# Antibody substitutions at a helix, loop and strand site on a bacterial ABM domain

A lysine on a helix of the target, a bacterial ABM domain-containing protein, stood out in the starting complex: it was flanked by tryptophans from both chains of the antibody Fv and hydrogen-bonded to CDR-L3. All structures and outcomes here were computed, and experiments might show different effects.

Target sequence: MTTMFVRHTVSDYKTWRKVYDDFAPVQKAKGVAAEAVYRAVENPNDITVTHEFATIEAAQAFAESAELKNAMQKAGVAKAPTIWFTKKA

Starting design: VH: QVQLVQSGAEVKKPGASVKVSCKASGYTFTIYKINWVRQAPGQGLEWMGDISPYTGSTQYDKKFQGRVTMTRDTSISTAYMELSRLRSDDTAVYYCARFSVWKTRGGPKSVWGQGTTVTVSS VL: DIQMTQSPSFLSASVGDRVTITCRASQGIINWLAWYQQKPEKAPKRLIYAADELESGVPSRFSGSGSGTEFTLTISSLQPEDFATYYCQQEFLNPYTFGQGTKLEIK

Modelled complex:
Amino acid sequence: MTTMFVRHTVSDYKTWRKVYDDFAPVQKAKGVAAEAVYRAVENPNDITVTHEFATIEAAQAFAESAELKNAMQKAGVAKAPTIWFTKKA
Amino acid sequence: QVQLVQSGAEVKKPGASVKVSCKASGYTFTIYKINWVRQAPGQGLEWMGDISPYTGSTQYDKKFQGRVTMTRDTSISTAYMELSRLRSDDTAVYYCARFSVWKTRGGPKSVWGQGTTVTVSS
Amino acid sequence: DIQMTQSPSFLSASVGDRVTITCRASQGIINWLAWYQQKPEKAPKRLIYAADELESGVPSRFSGSGSGTEFTLTISSLQPEDFATYYCQQEFLNPYTFGQGTKLEIK
């Protein structure tokens, strides 16, 4: 299992969350097996998202997909997120 | 050492096809997209399309739709770009490249092949 | 298609000068923009990605800035090896277009 982490700051969580939730069918179609949203304790607009994939290749393909780029544009992301990949220890 | 090594120069007649290869080494080939970019003599860079080596999925600039086919063979870590119905204005250096604009923690450097000169002349 | 317009197309400067090259997108691209350097007979080399992130191994005299539609590449103190053509590229929307290029000549 590969976990993709996405971190970015949002200007309005409620607006961002609606776009994120609306994106769920696309996430599942692209192989996201599980997801979670975390809000930083000291800055609740500093958002970290996790997506679980069967393989690193599936995770990378999702990270570079047009669908994800379009979702970020729709959500009002002003800067490209920081993305990284891990395996659960 | 991460490398992209391309096939040698080609001379073609108008109406023919050309297939350029791009062999990757030093990283896991299936993880990152391979882009194809060309440059006509004395001109700027022109993005043609890309391929996901994992899925085989492609996207092309509409300018090349119907003439370009991008493929890969994961068993030999090699990507291919085939351009058909060649015209004299397809004369260019063709590059394969791995690049991404994402901020990544320890993410991949941009890597370009050495280029393949394709000359189309009667 | 998103048009990328660079300014200037040609630039002549002396060693030690501060050089600024501008790239304008015909529509917003957030910060999905890269800067490339290309020397004659060579493949392009990425200098900057995500508008302002320096590629590993690139000298710190290079920097990028901007978001939305306006982007700038700056060379803080021009060196003789910086003679090249510079391109911006957007990776926001297919086709991932390049600017027309800026040829930098050293006086």

Antibody residues carry the prefix VH or VL and are numbered sequentially along each chain; unprefixed residues belong to the target. The site comprised a helical surface from I56 to Q73, including that lysine, K69, a loop from V77 to P81, and a strand from T82 to W84.

## The surface around K69

The substitution VL W32L replaced a CDR-L1 tryptophan that lay against K69 and A80. Computed binding went up, and the variant became the running best. The leucine retained K69, while hydrogen bonds formed from VH T104 to the I83 backbone and from the VL G28 backbone to Q73. A smaller side chain may have let the loops settle differently.

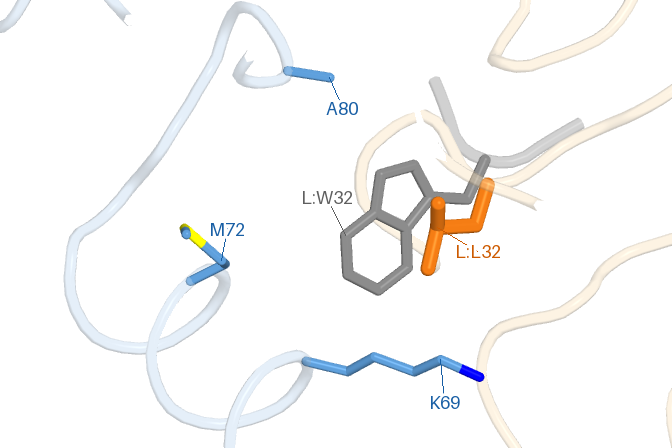
VL W32L beside K69, M72 and A80, with the old side chain in gray, the new one in orange and target residues in blue. The close-ups each come from a single predicted structure, whose polar contacts are dashed; the text goes by what most predictions agree on, which may be fewer bonds.

VH W102Y + VH G107N + VL L33V changed two residues without lasting target contacts and the CDR-H3 tryptophan, which hydrogen-bonded to the A63 backbone and touched K69, M72, P81 and I83. Computed binding was essentially unchanged, so the running best stood. Tyrosine kept the hydrogen bond and much of the packing, suggesting that another aromatic ring could serve here.

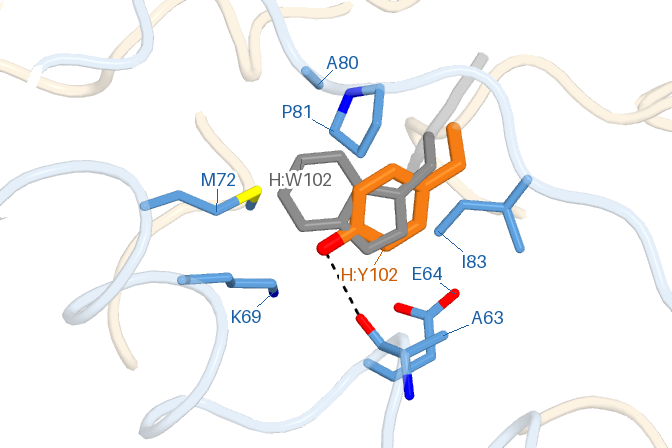
VH W102Y among A63, K69, M72, P81 and I83.

In VH S52V + VL I30M + VL E91Q, the old serine had been out of contact, the isoleucine by now touched M72 and Q73, and the glutamate backbone bonded to K69. The variant was superior by the score and was carried forward. Methionine additionally reached V77 and formed a main-chain hydrogen bond with A80, valine grazed A61, and glutamine preserved the K69 bond. A closer fit to the target loop was a plausible cause, although no substitution was isolated.

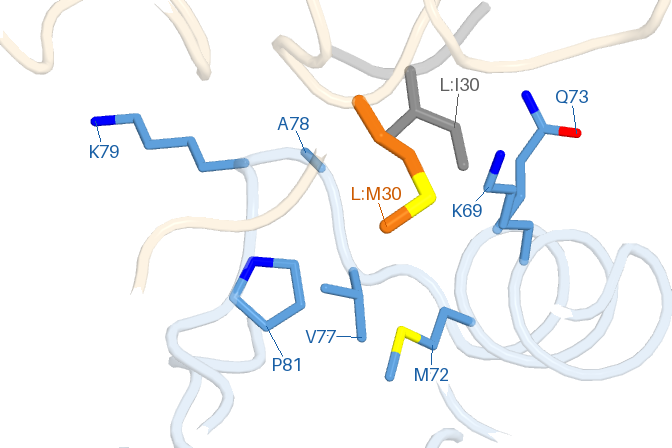
VL I30M near M72, Q73, V77 and P81.

## The acidic helix and the strand

VH V101L + VH W102F + VH T104S altered a valine that brushed K69, the tryptophan bonded to A63, and the threonine bonded to I83. The combination was computed to be neutral and was not retained. Leucine met E64, but phenylalanine lost the A63 hydrogen bond and serine only skimmed I83. Added packing may have offset the lost bonds.

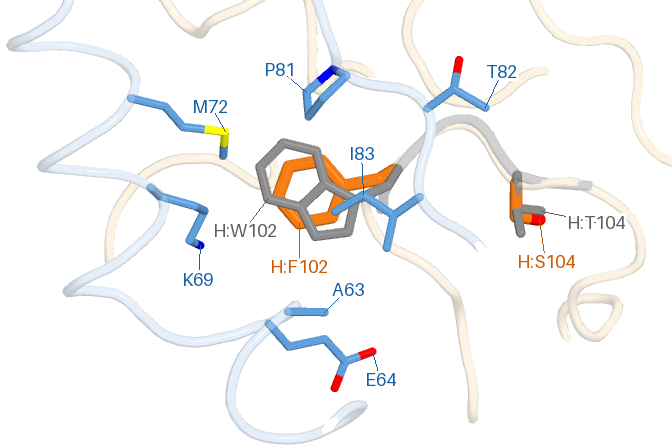
VH W102F + VH T104S with A63, K69, M72 and I83.

VH T28K lengthened a CDR-H1 residue that had only marginal contact with E57. The variant was level with the running best by the score and was set aside. Lysine formed a salt bridge with E57, but at the interface rim such a pair may gain little over contact with water.

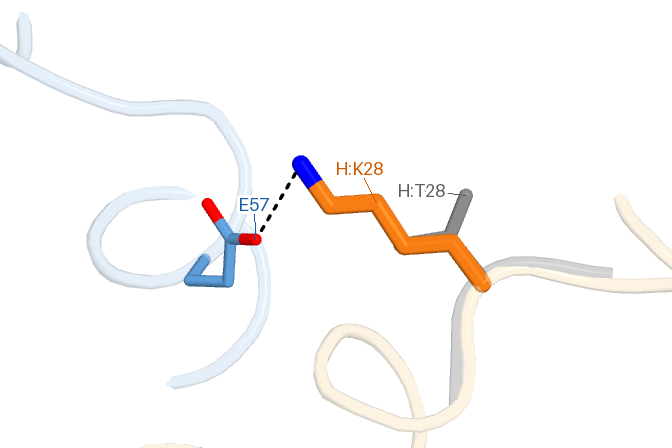
VH T28K next to E57.

VH K103Y replaced a lysine that lay along A80 and T82 and paired its backbone with that of I83. Computed binding went down sharply, and the lysine stayed. Tyrosine touched I83, but the hydrogen bonds from both VH 103 and VH T104 to that residue disappeared. The bulky ring probably disturbed the alignment of CDR-H3 with the strand.

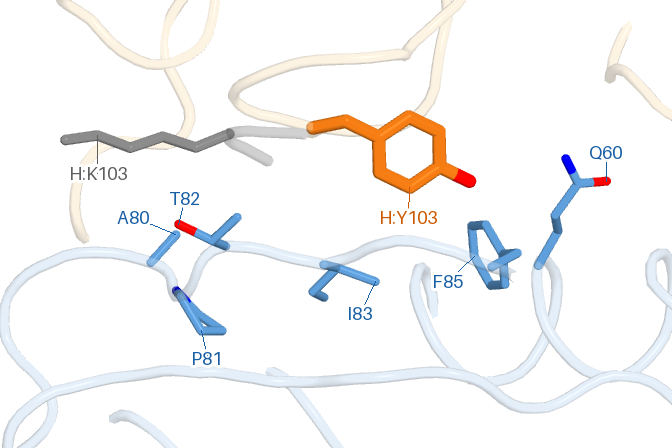
VH K103Y alongside A80, P81, T82 and I83.

VH I31L + VH V52S + VH T104S + VL M30I changed an isoleucine touching I56, E57 and Q60, the valine near A61, the threonine bonded to I83, and the methionine on the target loop. The set was predicted to impair binding severely and was dropped. Serine at VH 104 kept the I83 bond, but VH L31 lost Q60, and VL I30 lost V77 and the A80 bond. A looser hold on the helix, the loop or both may have been responsible.

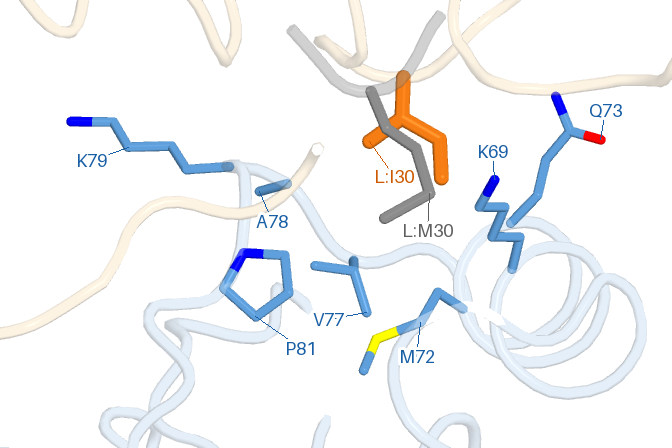
VL M30I facing M72, Q73 and V77.

VH T28K + VH V101L + VH W102F combined changes at the faint E57 and K69 contacts with replacement of the tryptophan that spanned A63, K69, M72, P81 and I83. Computed binding hardly moved, leaving the running best in place. The E57 salt bridge appeared again, leucine stayed clear of the target, and phenylalanine held only I83. The contacts did not explain why so much lost packing cost so little.

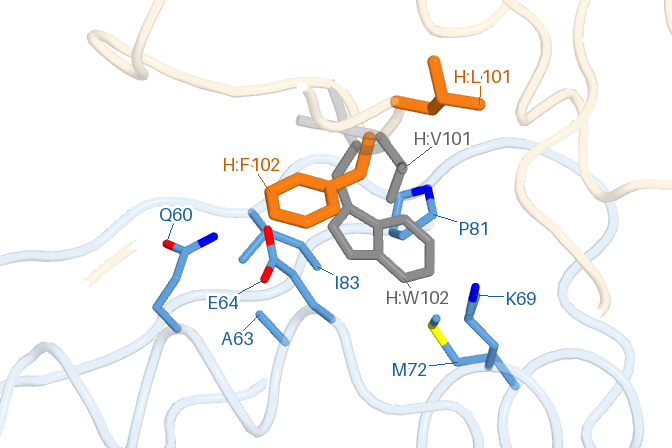
VH V101L + VH W102F near A63, E64, K69 and I83.

VH W102M + VH R105G + VL F92T removed the same tryptophan, an arginine resting on W84 close to the like-charged R7, and a phenylalanine covering K69 and Q73. This was computed to be strongly unfavorable and was discarded. Methionine touched only I83, threonine made glancing contacts, and the bonds from VH T104 to I83 and VL M30 to A80 were lost. A new backbone bond from glycine to I83 apparently could not compensate for these losses.

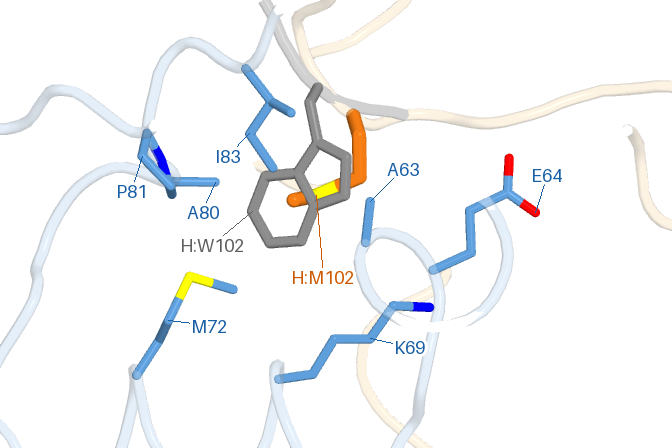
VH W102M amid A63, K69, M72, P81 and I83.

VH S100V + VH V101L + VH W102F + VH R105P changed a noncontacting serine, the valine near K69, the tryptophan bonded to A63, and the arginine on W84. The variant was predicted to improve binding and became the running best. Valine brushed Q60 and E64, leucine met E64 through packing and a backbone hydrogen bond, and proline lay on T82. Phenylalanine fitted among A63, E64, K69, M72, P81 and I83. Earlier variants containing VH V101L + VH W102F had been neutral, so the gain may have depended on a reshaped loop or relief of repulsion with R7.

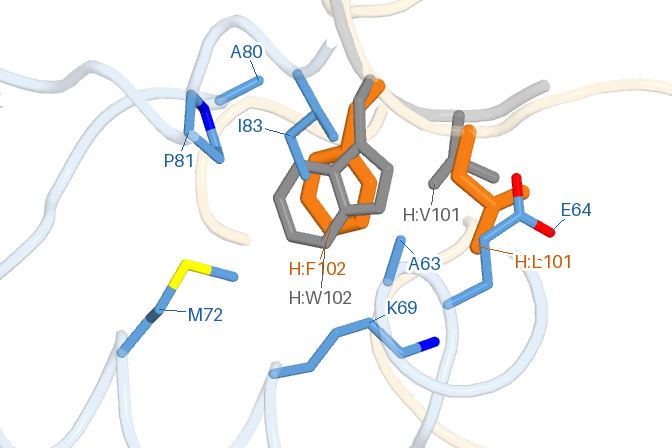
VH V101L + VH W102F with A63, E64, K69, M72, P81 and I83.

## The K79 loop and the surrounding contacts

VH T28K + VH L101P + VL N31E replaced the threonine near E57, the leucine bonded to E64, and an asparagine touching K79. Computed binding went up, and all three were carried forward. Lysine paired with E57, while glutamate formed a salt bridge with K79 and a hydrogen bond to the A80 backbone. Proline, lacking an amide hydrogen, touched E64 without the bond, and VH F102 lost K69, M72 and P81. Charge complementarity and a stiffer CDR-H3 were both possible causes, though VH T28K alone had been neutral.

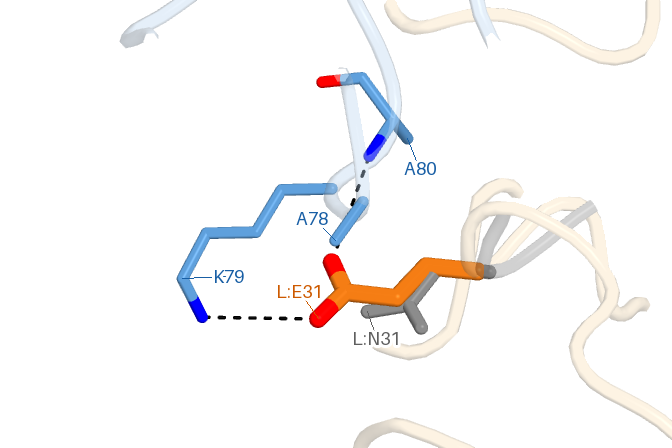
VL N31E beside A78, K79 and A80.

VL E31G removed the side chain that engaged K79 and A80. The substitution was predicted to leave binding about the same, and the glutamate was kept. Glycine only grazed A78 and A80, suggesting that the glutamate's polar contacts contributed little on balance, or that backbone freedom made up for them.

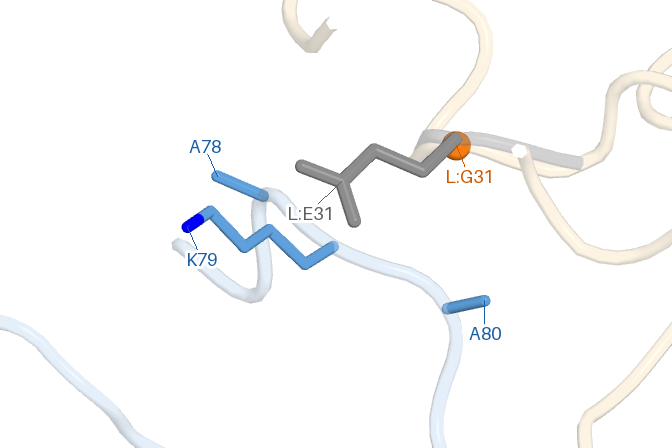
VL E31G with loop residues A78, K79 and A80.

VH V100Q + VH F102W + VL M30E changed the valine bordering Q60 and E64, the phenylalanine on A63, E64 and I83, and the methionine contacting M72, Q73 and the target loop. The variant was far inferior by the score and was rejected. The complex could not be modelled reliably, so its contacts were unknown. Placing a charge in the methionine's largely nonpolar surroundings was one plausible penalty.

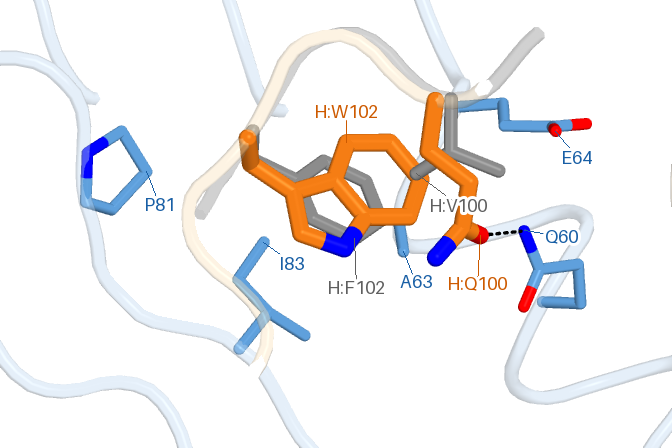
VH V100Q + VH F102W with Q60, A63, E64 and I83.

VH Y54T shortened a CDR-H2 residue lying against E57 and A58. Computed binding held steady, and the running best remained. Threonine kept E57 but not A58, implying that the ring added little at this edge.

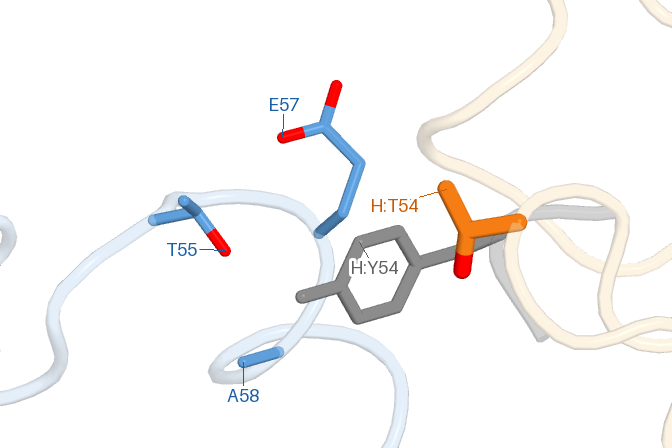
VH Y54T near T55, E57 and A58.

VH P105H + VL M30V + VL E31M + VL Q91E replaced the proline on T82, the methionine and glutamate gripping the target loop, and the glutamine whose backbone bonded to K69. The combination was computed to be highly unfavorable and was not adopted. Histidine shifted to W84 and the K69 bond survived, but valine reached only Q73 and V77, and both CDR-L1 positions lost their A80 bonds. Because VL 31 had tolerated glycine, the short, branched residue at VL 30 was a likelier cause, though it was not tested alone.

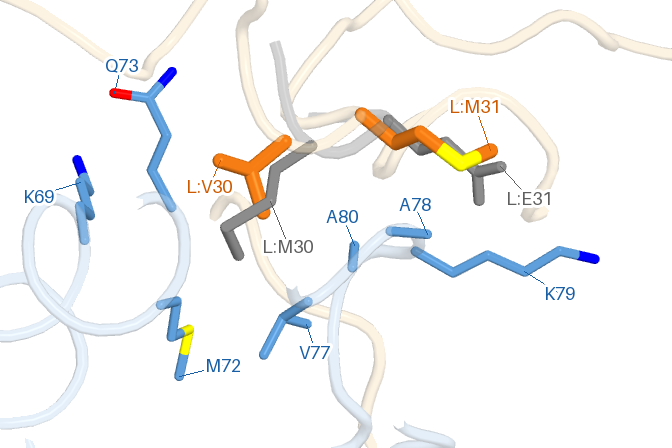
VL M30V + VL E31M around M72, Q73, V77, K79 and A80.

In VH K33S + VH F102W + VL E31D, the old lysine had touched E64, the phenylalanine A63, E64 and I83, and the glutamate K79 and A80. Computed binding went down steeply, so the running best was unchanged. Serine hydrogen-bonded to E64, tryptophan kept its predecessor's partners, and aspartate retained the A80 bond while VL D52 took over the K79 salt bridge. However, VH I31 lost E57, VH P101 lost E64 and VH K103 lost A80. Tryptophan, acceptable earlier, may have fitted poorly in the proline-containing loop, or removing a positive charge near E64 may have mattered.

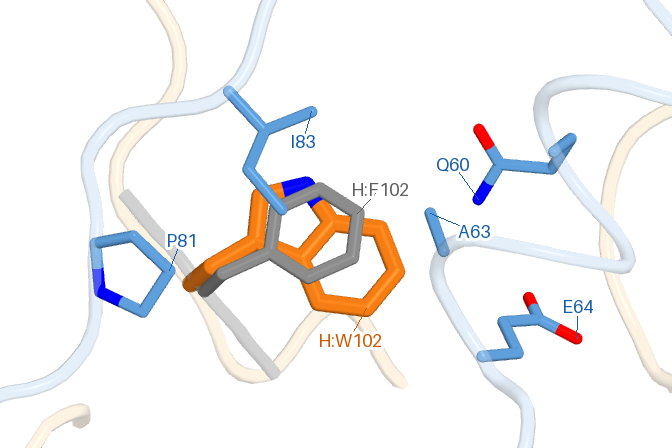
VH F102W among Q60, A63, E64, P81 and I83.

VH K103V + VL E31D + VL L32V + VL F92M changed the lysine paired with the P81 and I83 backbones, the glutamate at K79, the leucine on K69 and A80, and the phenylalanine on K69 and Q73. The variant was predicted to impair binding greatly and was not kept. VH V103 lost A80 and the P81 bond, VL V32 fell out of contact, and VL M30 lost its A80 bond. Aspartate again ceded the salt bridge to VL D52, while VL M92 kept both neighbors. The shorter side chains probably loosened the hold on the loop together.

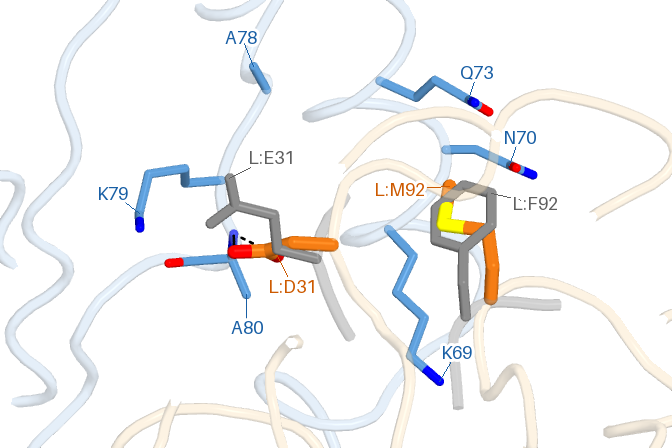
VL E31D + VL F92M with K69, Q73, K79 and A80.

## The interface as a whole

The overall best was the variant produced by VH T28K + VH L101P + VL N31E, and it was far superior to the starting design by the score. It also carried VH S52V + VH S100V + VH W102F + VH R105P and VL I30M + VL W32L + VL E91Q. Its interface was predicted with confidence.

Final design: VH: QVQLVQSGAEVKKPGASVKVSCKASGYKFTIYKINWVRQAPGQGLEWMGDIVPYTGSTQYDKKFQGRVTMTRDTSISTAYMELSRLRSDDTAVYYCARFVPFKTPGGPKSVWGQGTTVTVSS VL: DIQMTQSPSFLSASVGDRVTITCRASQGIMELLAWYQQKPEKAPKRLIYAADELESGVPSRFSGSGSGTEFTLTISSLQPEDFATYYCQQQFLNPYTFGQGTKLEIK

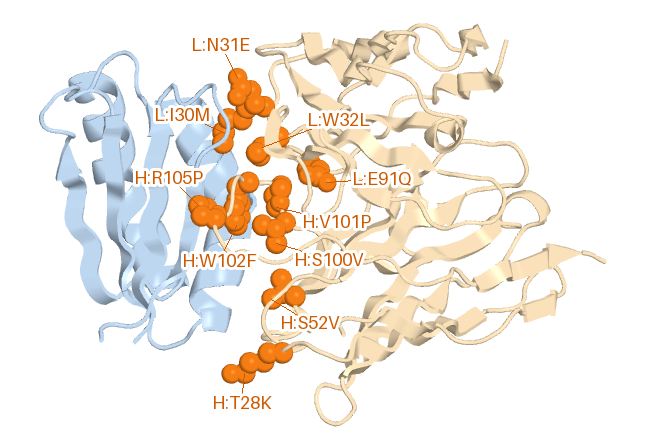
The final complex, with the target in pale blue, the antibody in pale orange and side chains changed from the start as orange spheres.

The predictions favored a binder that paired its backbone with the target from A80 to I83 and surrounded those bonds with close packing. Long, flexible side chains suited the pairing positions: methionine at VL 30 and lysine at VH 103. Leucine was preferred to tryptophan at VL 32, beside K69, which VL F92 covered and VL Q91 and VL Y96 hydrogen-bonded. VH 102 favored an aromatic ring between helix and strand, with phenylalanine in the best loop, while VH I31 and VH K33 lined the acidic helix.

Salt bridges to E57 and K79 and the ring at VH 54 made little predicted difference when tested singly. The clearest thing to avoid was tyrosine at VH 103. Combined substitutions also argued, less directly, against branched or charged residues at VL 30, against removing both rings at VH 102 and VL 92, and against shortening several side chains around A80.